# Designing a minibinder for an Actinomycetota deaminase

The target is a deaminase from Actinomycetota.

Target sequence: MASKKAPAPLGPYTPVVRAGDWVIVSGQLGIKDGALVTGGVSAQTTQAVKNLKERLKEQGCTLNDIAKTLCFLTDMDTFATFNEAYVAGFAGARPARSTIGVAALPFGGSVEIEAWAYKPVAAPKPVATKVSVKKSVTKSGATKVSAKKKVSVKKSTNKKSPPRRAKK

Starting minibinder: GLKEIMKDFMDDLKDALNAFKKDMAKVFKDFKAAGGGSKDAMRKAMRKIRRTMREFAQDLPNAMIRLMRRLQRQ

The predicted pose of the binder on its target:
Amino acid sequence: MASKKAPAPLGPYTPVVRAGDWVIVSGQLGIKDGALVTGGVSAQTTQAVKNLKERLKEQGCTLNDIAKTLCFLTDMDTFATFNEAYVAGFAGARPARSTIGVAALPFGGSVEIEAWAYKPVAAPKPVATKVSVKKSVTKSGATKVSAKKKVSVKKSTNKKSPPRRAKK
Amino acid sequence: GLKEIMKDFMDDLKDALNAFKKDMAKVFKDFKAAGGGSKDAMRKAMRKIRRTMREFAQDLPNAMIRLMRRLQRQ
Repeated sequence: MASKKAPAPLGPYTPVVRAGDWVIVSGQLGIKDGALVTGGVSAQTTQAVKNLKERLKEQGCTLNDIAKTLCFLTDMDTFATFNEAYVAGFAGARPARSTIGVAALPFGGSVEIEAWAYKPVAAPKPVATKVSVKKSVTKSGATKVSAKKKVSVKKSTNKKSPPRRAKK
Repeated sequence: GLKEIMKDFMDDLKDALNAFKKDMAKVFKDFKAAGGGSKDAMRKAMRKIRRTMREFAQDLPNAMIRLMRRLQRQ
């Protein structure tokens, strides 16, 4: 079974942290089986997104739960090549994004991708809530309360949706 | 198994070569499209050539490292 786990961290840091409803993923490099994949920034971006997906999966998240990515490139002349692989890897997910040039990355990497996902933890169900909540909801508030709640969750996700597209 | 590991290594080498060829072709295409004669176009082309050469040089040791680690886990 090919390793379905993301690479081990390089040092004393946590690869994925849950902080309340947020799941924060340390920057992912294009590493597979202990070394950078061959094929330059395009291949490294593809692999970094795969590694990001695996880290998210450990916390019950998908790429669609990402609100923001931070992307680090060692050569901004490669932005278009990076962006093509990034868009393909995200497969329709469209988080907010910052992309910046940096002097170097670990292992001599060309790209690193950090992600912040929003995934609320389900509240424990109160055993006695059924009687009061269901009666109130069934009577007149059910449609309004339910619709308002769903719209709020959708709106929050959509407000962070448009990534800033770097023009290179 | 060993057959699978050797195939993965050969695929890494093929990918490195294909990326190098694709990137070099794009450098020359972009240089031609920019007029080819300006100092700016030459400077950009040379920078891209250096990057492409560096990436290819990086790809070969990384393919070897992956091969060795896969063999150790066999």

All structures and shifts in binding described here are computed predictions, not measurements.

## D8E, D23N and R66M

Q: Binder residues D8 and D23, in helix 1, have no lasting contact with the target, while R66, in helix 2, rests against target K32 and A35. What do D8E, D23N and R66M do together?

A: They are predicted to strengthen binding, and this variant becomes the baseline. M66 lies against target D33 and V37, and binder R69 gains contact with D33. E8 and N23 stay off the interface. Methionine may suit the greasy valine while removing a positive charge near K32, though the three changes cannot be separated.

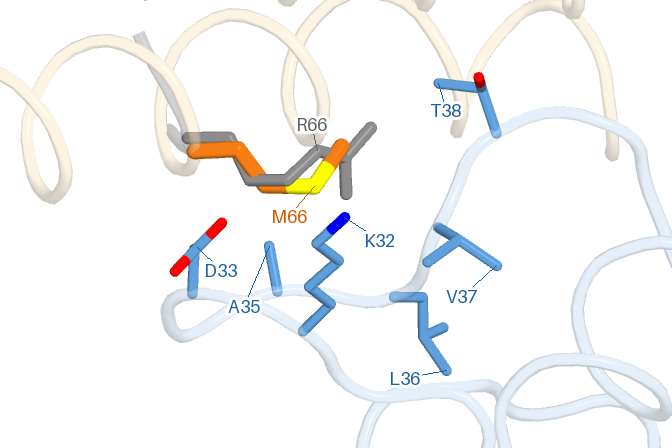
R66M near target K32, D33, A35 and V37, with the old side chain gray, the new one orange and target residues blue. Each close-up shows one of several predicted models, with close polar atoms joined by dashes; the text counts only contacts that most of the models share.

## M66N and R70H

Q: M66 touches target D33 and V37. R70, one helical turn along, presses against D33 and forms a salt bridge with it, despite sitting near the target's positive K32. How do M66N and R70H fare?

A: Predicted binding is greatly reduced, with no reliable placement of the binder, so the baseline stays. Asparagine offers less nonpolar surface and histidine is mostly uncharged, so either could loosen the hold on this target loop.

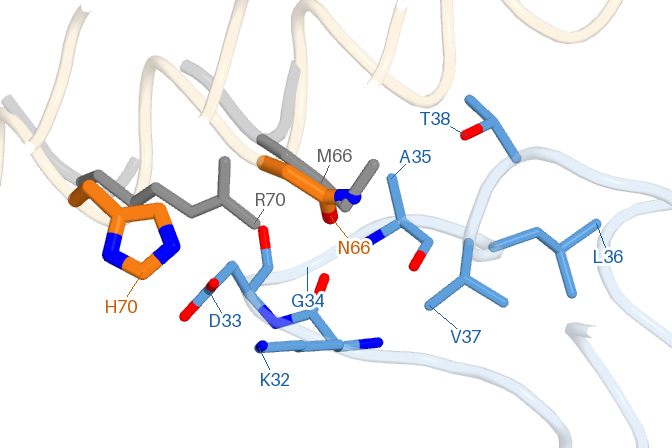
M66N and R70H overlaid on the baseline pose, near target K32, D33 and V37.

## Q58N and N62T

Q: In helix 2, Q58 hydrogen-bonds to the backbone of target G108, and N62 sits against target A35 and L36. What follows from Q58N and N62T?

A: The pair is predicted to be strongly deleterious and is dropped. The binding mode becomes uncertain. The shorter asparagine may not reach G108, and branched threonine may fit poorly against the loop.

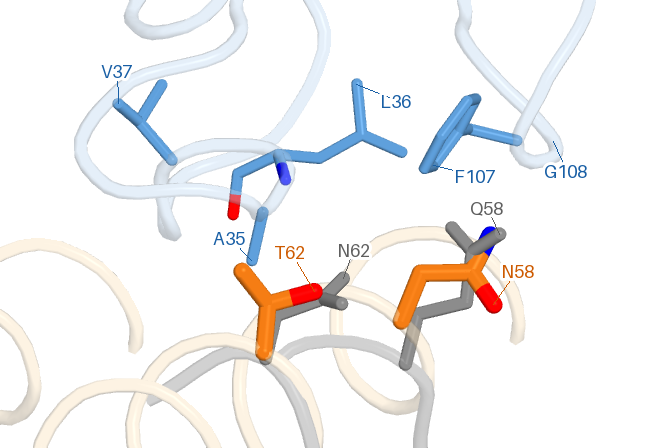
Q58N and N62T overlaid on the baseline pose, near target A35, L36 and G108.

## D15P

Q: D15, within helix 1, only grazes target T38 and G39. What is the effect of D15P?

A: It is predicted to weaken binding sharply, leaving no dependable pose, and is not kept. Proline lacks the amide hydrogen needed for helical hydrogen bonding, so it probably distorts the helix where it passes the target.

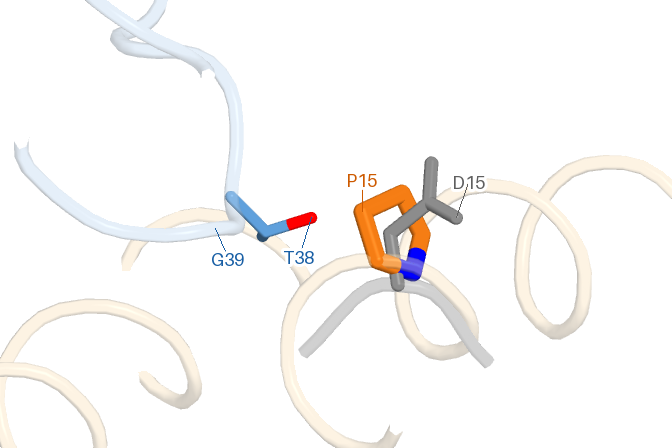
D15P beside target T38 and G39.

## D12Y

Q: D12, in helix 1, is linked to target T38 by a backbone hydrogen bond. How does D12Y affect the design?

A: Predicted binding falls steeply and the binder has no settled position, so D12 stays. A bulky ring may disturb the close approach that this hydrogen bond requires.

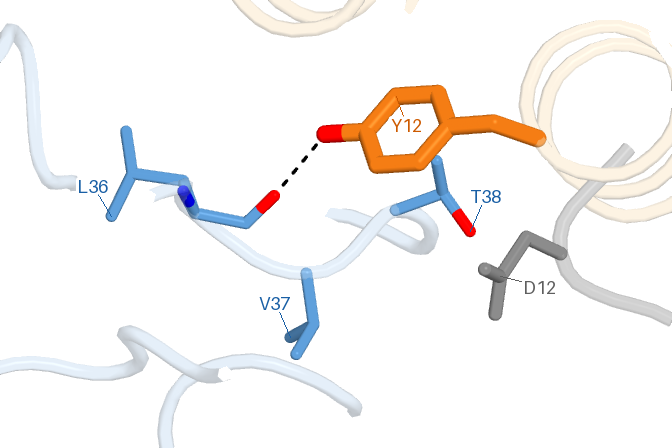
D12Y near target L36, V37 and T38.

## R51E, E55K and A63L

Q: Along helix 2, R51 contacts target D75 and T78 and forms a salt bridge with D75. E55 skims target G40, V41 and S110, and A63 brushes target T38. What happens with R51E, E55K and A63L?

A: The set is predicted to diminish binding greatly and is discarded, with no trustworthy complex to inspect. R51E is a plausible cause because it puts an acid opposite D75, but the other charge reversal or the larger leucine could contribute.

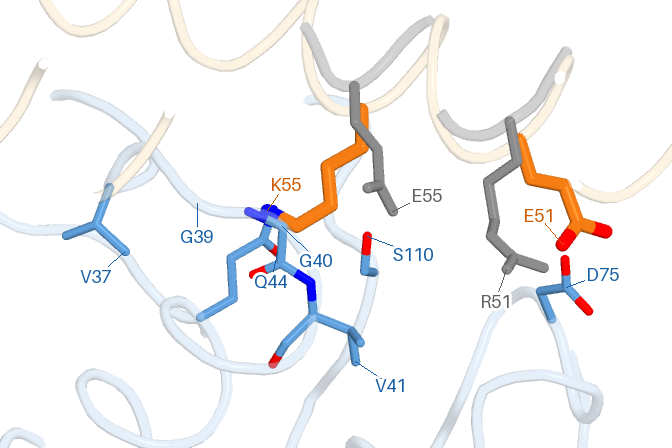
R51E and E55K overlaid on the baseline pose, near target G40, V41, D75 and S110.

## R69A and R70Y

Q: R69 and R70 both lean on target D33, with R70 supplying a salt bridge. How does the design respond to R69A and R70Y?

A: Predicted binding is much reduced and the pose is in doubt, so the baseline holds. Two positive charges vanish beside an acidic residue, which likely matters, although their separate roles are unresolved here.

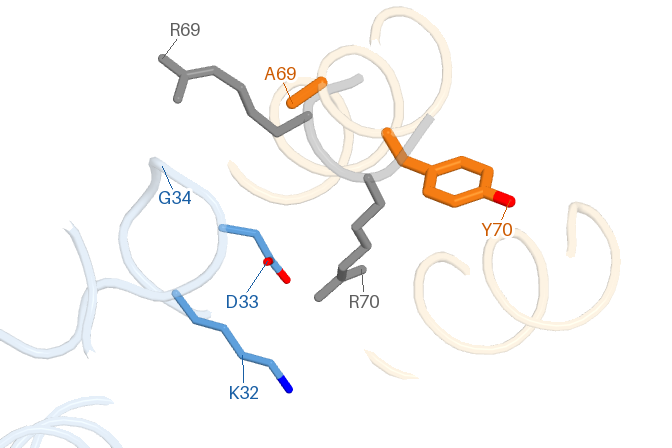
R69A and R70Y overlaid on the baseline pose, near target K32, D33 and G34.

## R70V

Q: R70 pairs with target D33 but also lies near the like charge of target K32. What does R70V do alone?

A: It is predicted to be highly deleterious, yields no credible pose and is set aside. Valine is short, neutral and less comfortable in a helix. The attraction to D33 appears to outweigh any repulsion from K32, and losing it could also explain the R70H and R70Y variants.

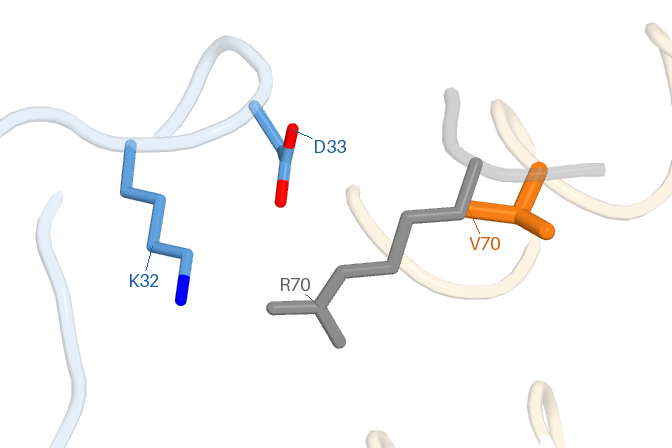
R70V overlaid on the baseline pose, near target K32 and D33.

## M24I, S38G and R73E

Q: Binder M24, in helix 1, and binder S38, in the connecting loop, make no persistent target contact. R73, near the end of helix 2, forms a salt bridge with target D33. What comes of M24I, S38G and R73E?

A: They are predicted to weaken binding severely and are not carried forward. No clear binding mode emerges. E73 would repel D33, though the other changes might also unsettle the binder's fold.

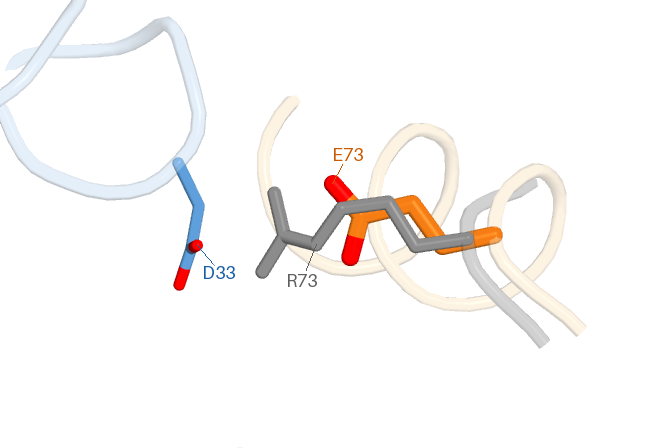
R73E overlaid on the baseline pose, near target D33.

## D12E, R51D and R70L

Q: D12 has its backbone hydrogen bond with target T38, while R51 and R70 pair with target D75 and D33, respectively. How do D12E, R51D and R70L fare?

A: Predicted binding drops heavily, without a convincing pose, and the baseline is retained. Salt bridges at both ends of the interface are presumably lost, so little can be concluded about the milder D12E.

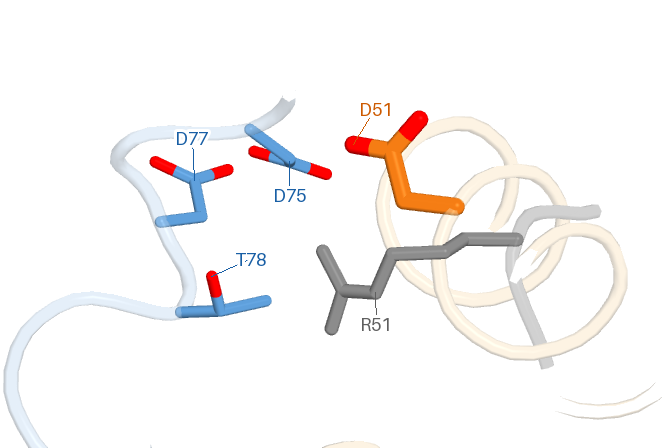
R51D overlaid on the baseline pose, near target D75, D77 and T78.

## D59Q, M66E and R69W

Q: D59, in helix 2, rests on target T38 and hydrogen-bonds to the backbone of target G39. M66 meets target D33 and V37, and R69 also touches D33. What about D59Q, M66E and R69W?

A: This variant is predicted to diminish binding drastically and is dropped, its placement uncertain. Glutamine may misalign the hydrogen bond, glutamate brings negative charge toward D33, and tryptophan may crowd the loop. Any of these could be responsible.

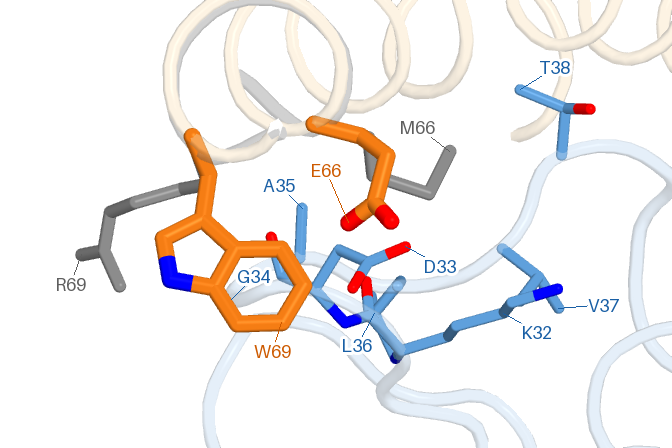
M66E and R69W overlaid on the baseline pose, near target D33, G34 and V37.

## D15T

Q: D15 makes glancing contact with target T38 and G39. What is the effect of D15T?

A: It is predicted to boost binding substantially and joins the baseline. T15 touches the same residues just as lightly, so the contacts do not explain the gain. A small neutral side chain may be easier than aspartate to shield from water here, and threonine, unlike proline, preserves helical hydrogen bonding.

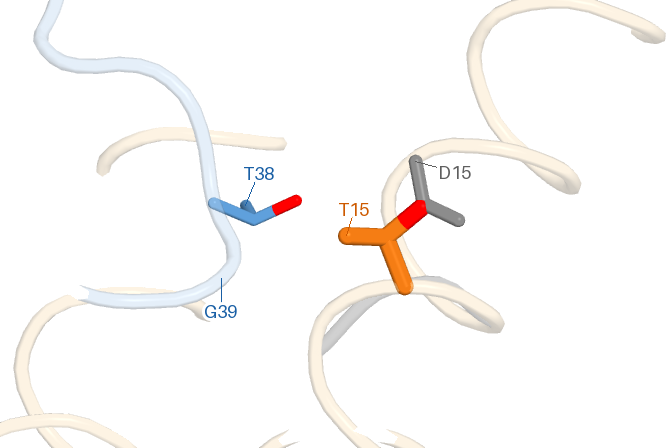
D15T beside target T38 and G39.

## E55H, I65L and R70Q

Q: E55 skims target G40, V41 and S110, I65 sits on target A35, and R70 pairs with target D33. What do E55H, I65L and R70Q do?

A: They are predicted to be very deleterious, leaving the pose unresolved and the baseline as it is. Glutamine can hydrogen-bond but cannot replace arginine's charge. That loss might suffice, obscuring the effects of H55 and L65.

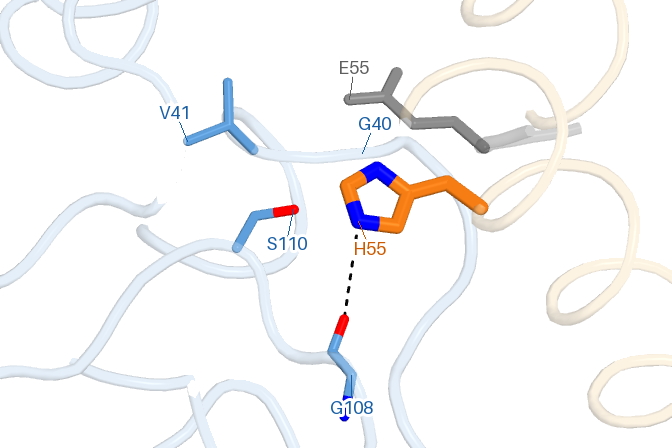
E55H near target G40, V41, G108 and S110.

## E55K, N62F and R70Q

Q: E55 lies lightly against target G40, V41 and S110, N62 contacts target A35 and L36, and R70 bridges to target D33. How do E55K, N62F and R70Q turn out?

A: Predicted binding is far weaker, with no reliable complex, and the changes are discarded. The missing R70 salt bridge is again a likely factor, so this says little about whether phenylalanine could fit beside L36.

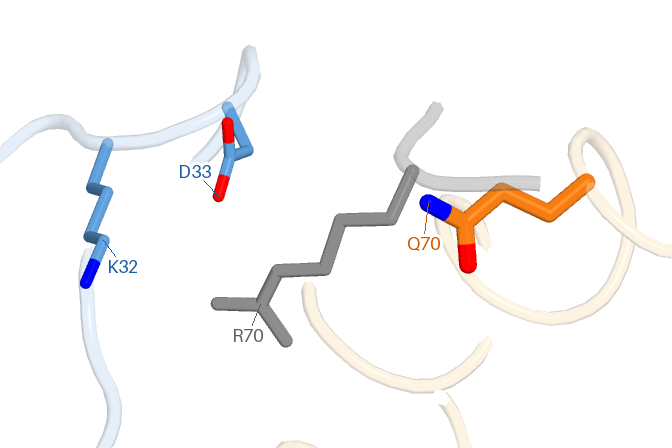
R70Q overlaid on the baseline pose, near target K32 and D33.

## D12Y, R51Q and R70L

Q: D12 is hydrogen-bonded to target T38, R51 engages target D75 and T78, and R70 engages target D33. What results from D12Y, R51Q and R70L?

A: The combination is predicted to weaken binding greatly and is not adopted. The binder's position is unclear. D12Y and a neutral residue at 70 have each been costly alone, so the price of neutralizing R51 remains unknown.

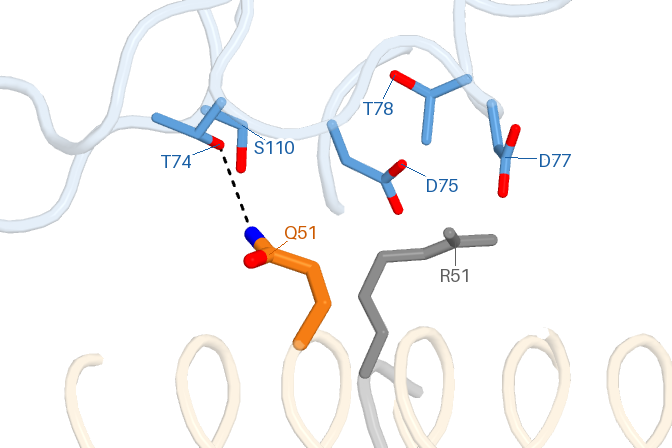
R51Q near target D75, D77 and T78.

## A45M and R69N

Q: A45, in helix 2, has no regular target contact, while R69 rests against target D33. What happens with A45M and R69N?

A: The pair is predicted to be beneficial and enters the baseline. N69 hydrogen-bonds to the backbone of D33, while M45 stays clear of the target. A compact amide may suit this loop better than arginine, or the alanine and tryptophan tried in other combinations. Methionine could also help by supporting the binder's fold.

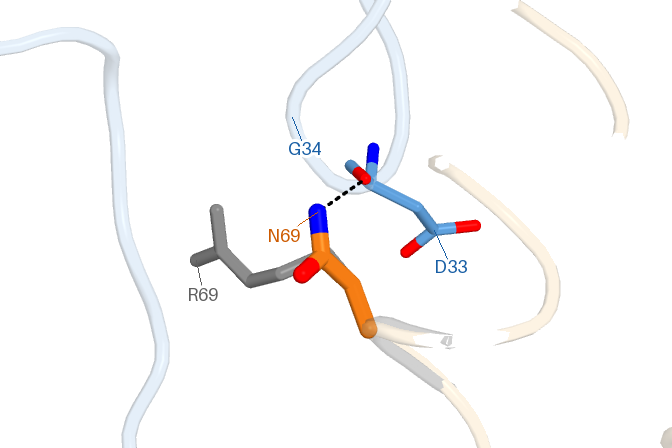
R69N near target D33 and G34.

## K14Q and Q72E

Q: Neither K14, in helix 1, nor Q72, in helix 2, keeps in contact with the target. What do K14Q and Q72E do?

A: Predicted binding is essentially unchanged, and the baseline stays. Neither new residue engages the target, which probably explains why the shift in charge matters so little.

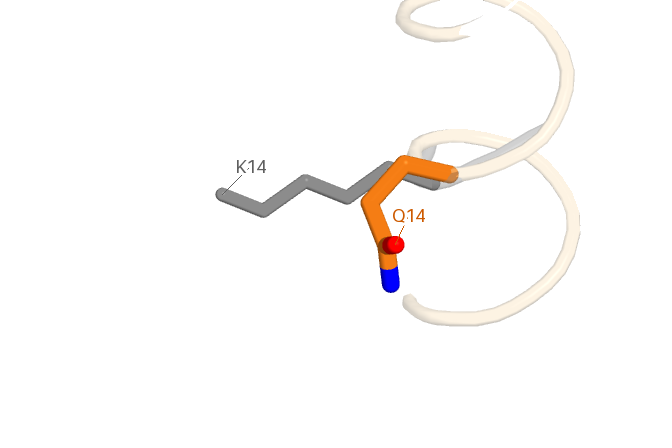
K14Q, with no target residue close enough to be drawn.

## What this target wants from a binder

The best design carries D8E, D15T, D23N, A45M, R66M and R69N. Its interface is modelled with confidence, and its predicted binding is much stronger than the starting design's.

Final sequence: GLKEIMKEFMDDLKTALNAFKKNMAKVFKDFKAAGGGSKDAMRKMMRKIRRTMREFAQDLPNAMIMLMNRLQRQ

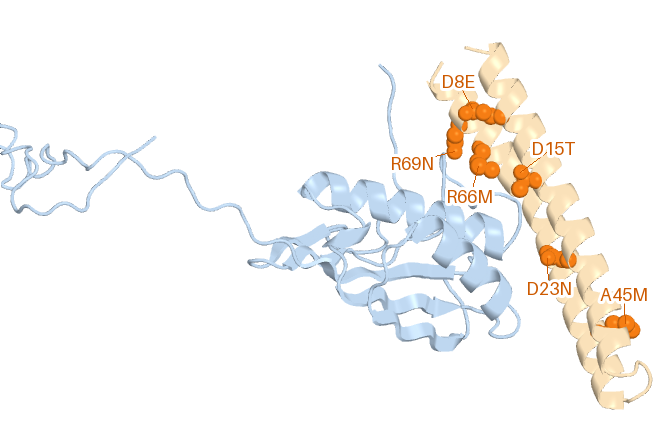
The final complex, with the target pale blue, the binder pale orange and side chains that differ from the start as orange spheres.

The predictions favor positive side chains facing two acidic patches. Binder R70 and R73 pair with target D33, while binder R47 pairs with target D75 and D77, and R51 with D75. The evidence is clearest for R70, since every variant replacing it fares far worse, including a lone substitution.

Between those patches, the predictions favor a close fit to the target loop from D33 to G39. Binder M66 and I65 offer nonpolar surfaces to target V37 and A35, and binder N62 lies against target A35 and L36. Short polar residues supply hydrogen bonds involving the backbone: binder D12 with target T38, D59 with target G39, and N69 with target D33. Small residues suit helix 1 where it passes target T38 and G39, namely binder A16, A19 and especially T15.

The predictions argue against proline at binder position 15, tyrosine at 12 and losing the arginine at 70. With less certainty, because other changes accompany them, they also disfavor acids at 51, 66 and 73, which face the target's aspartates.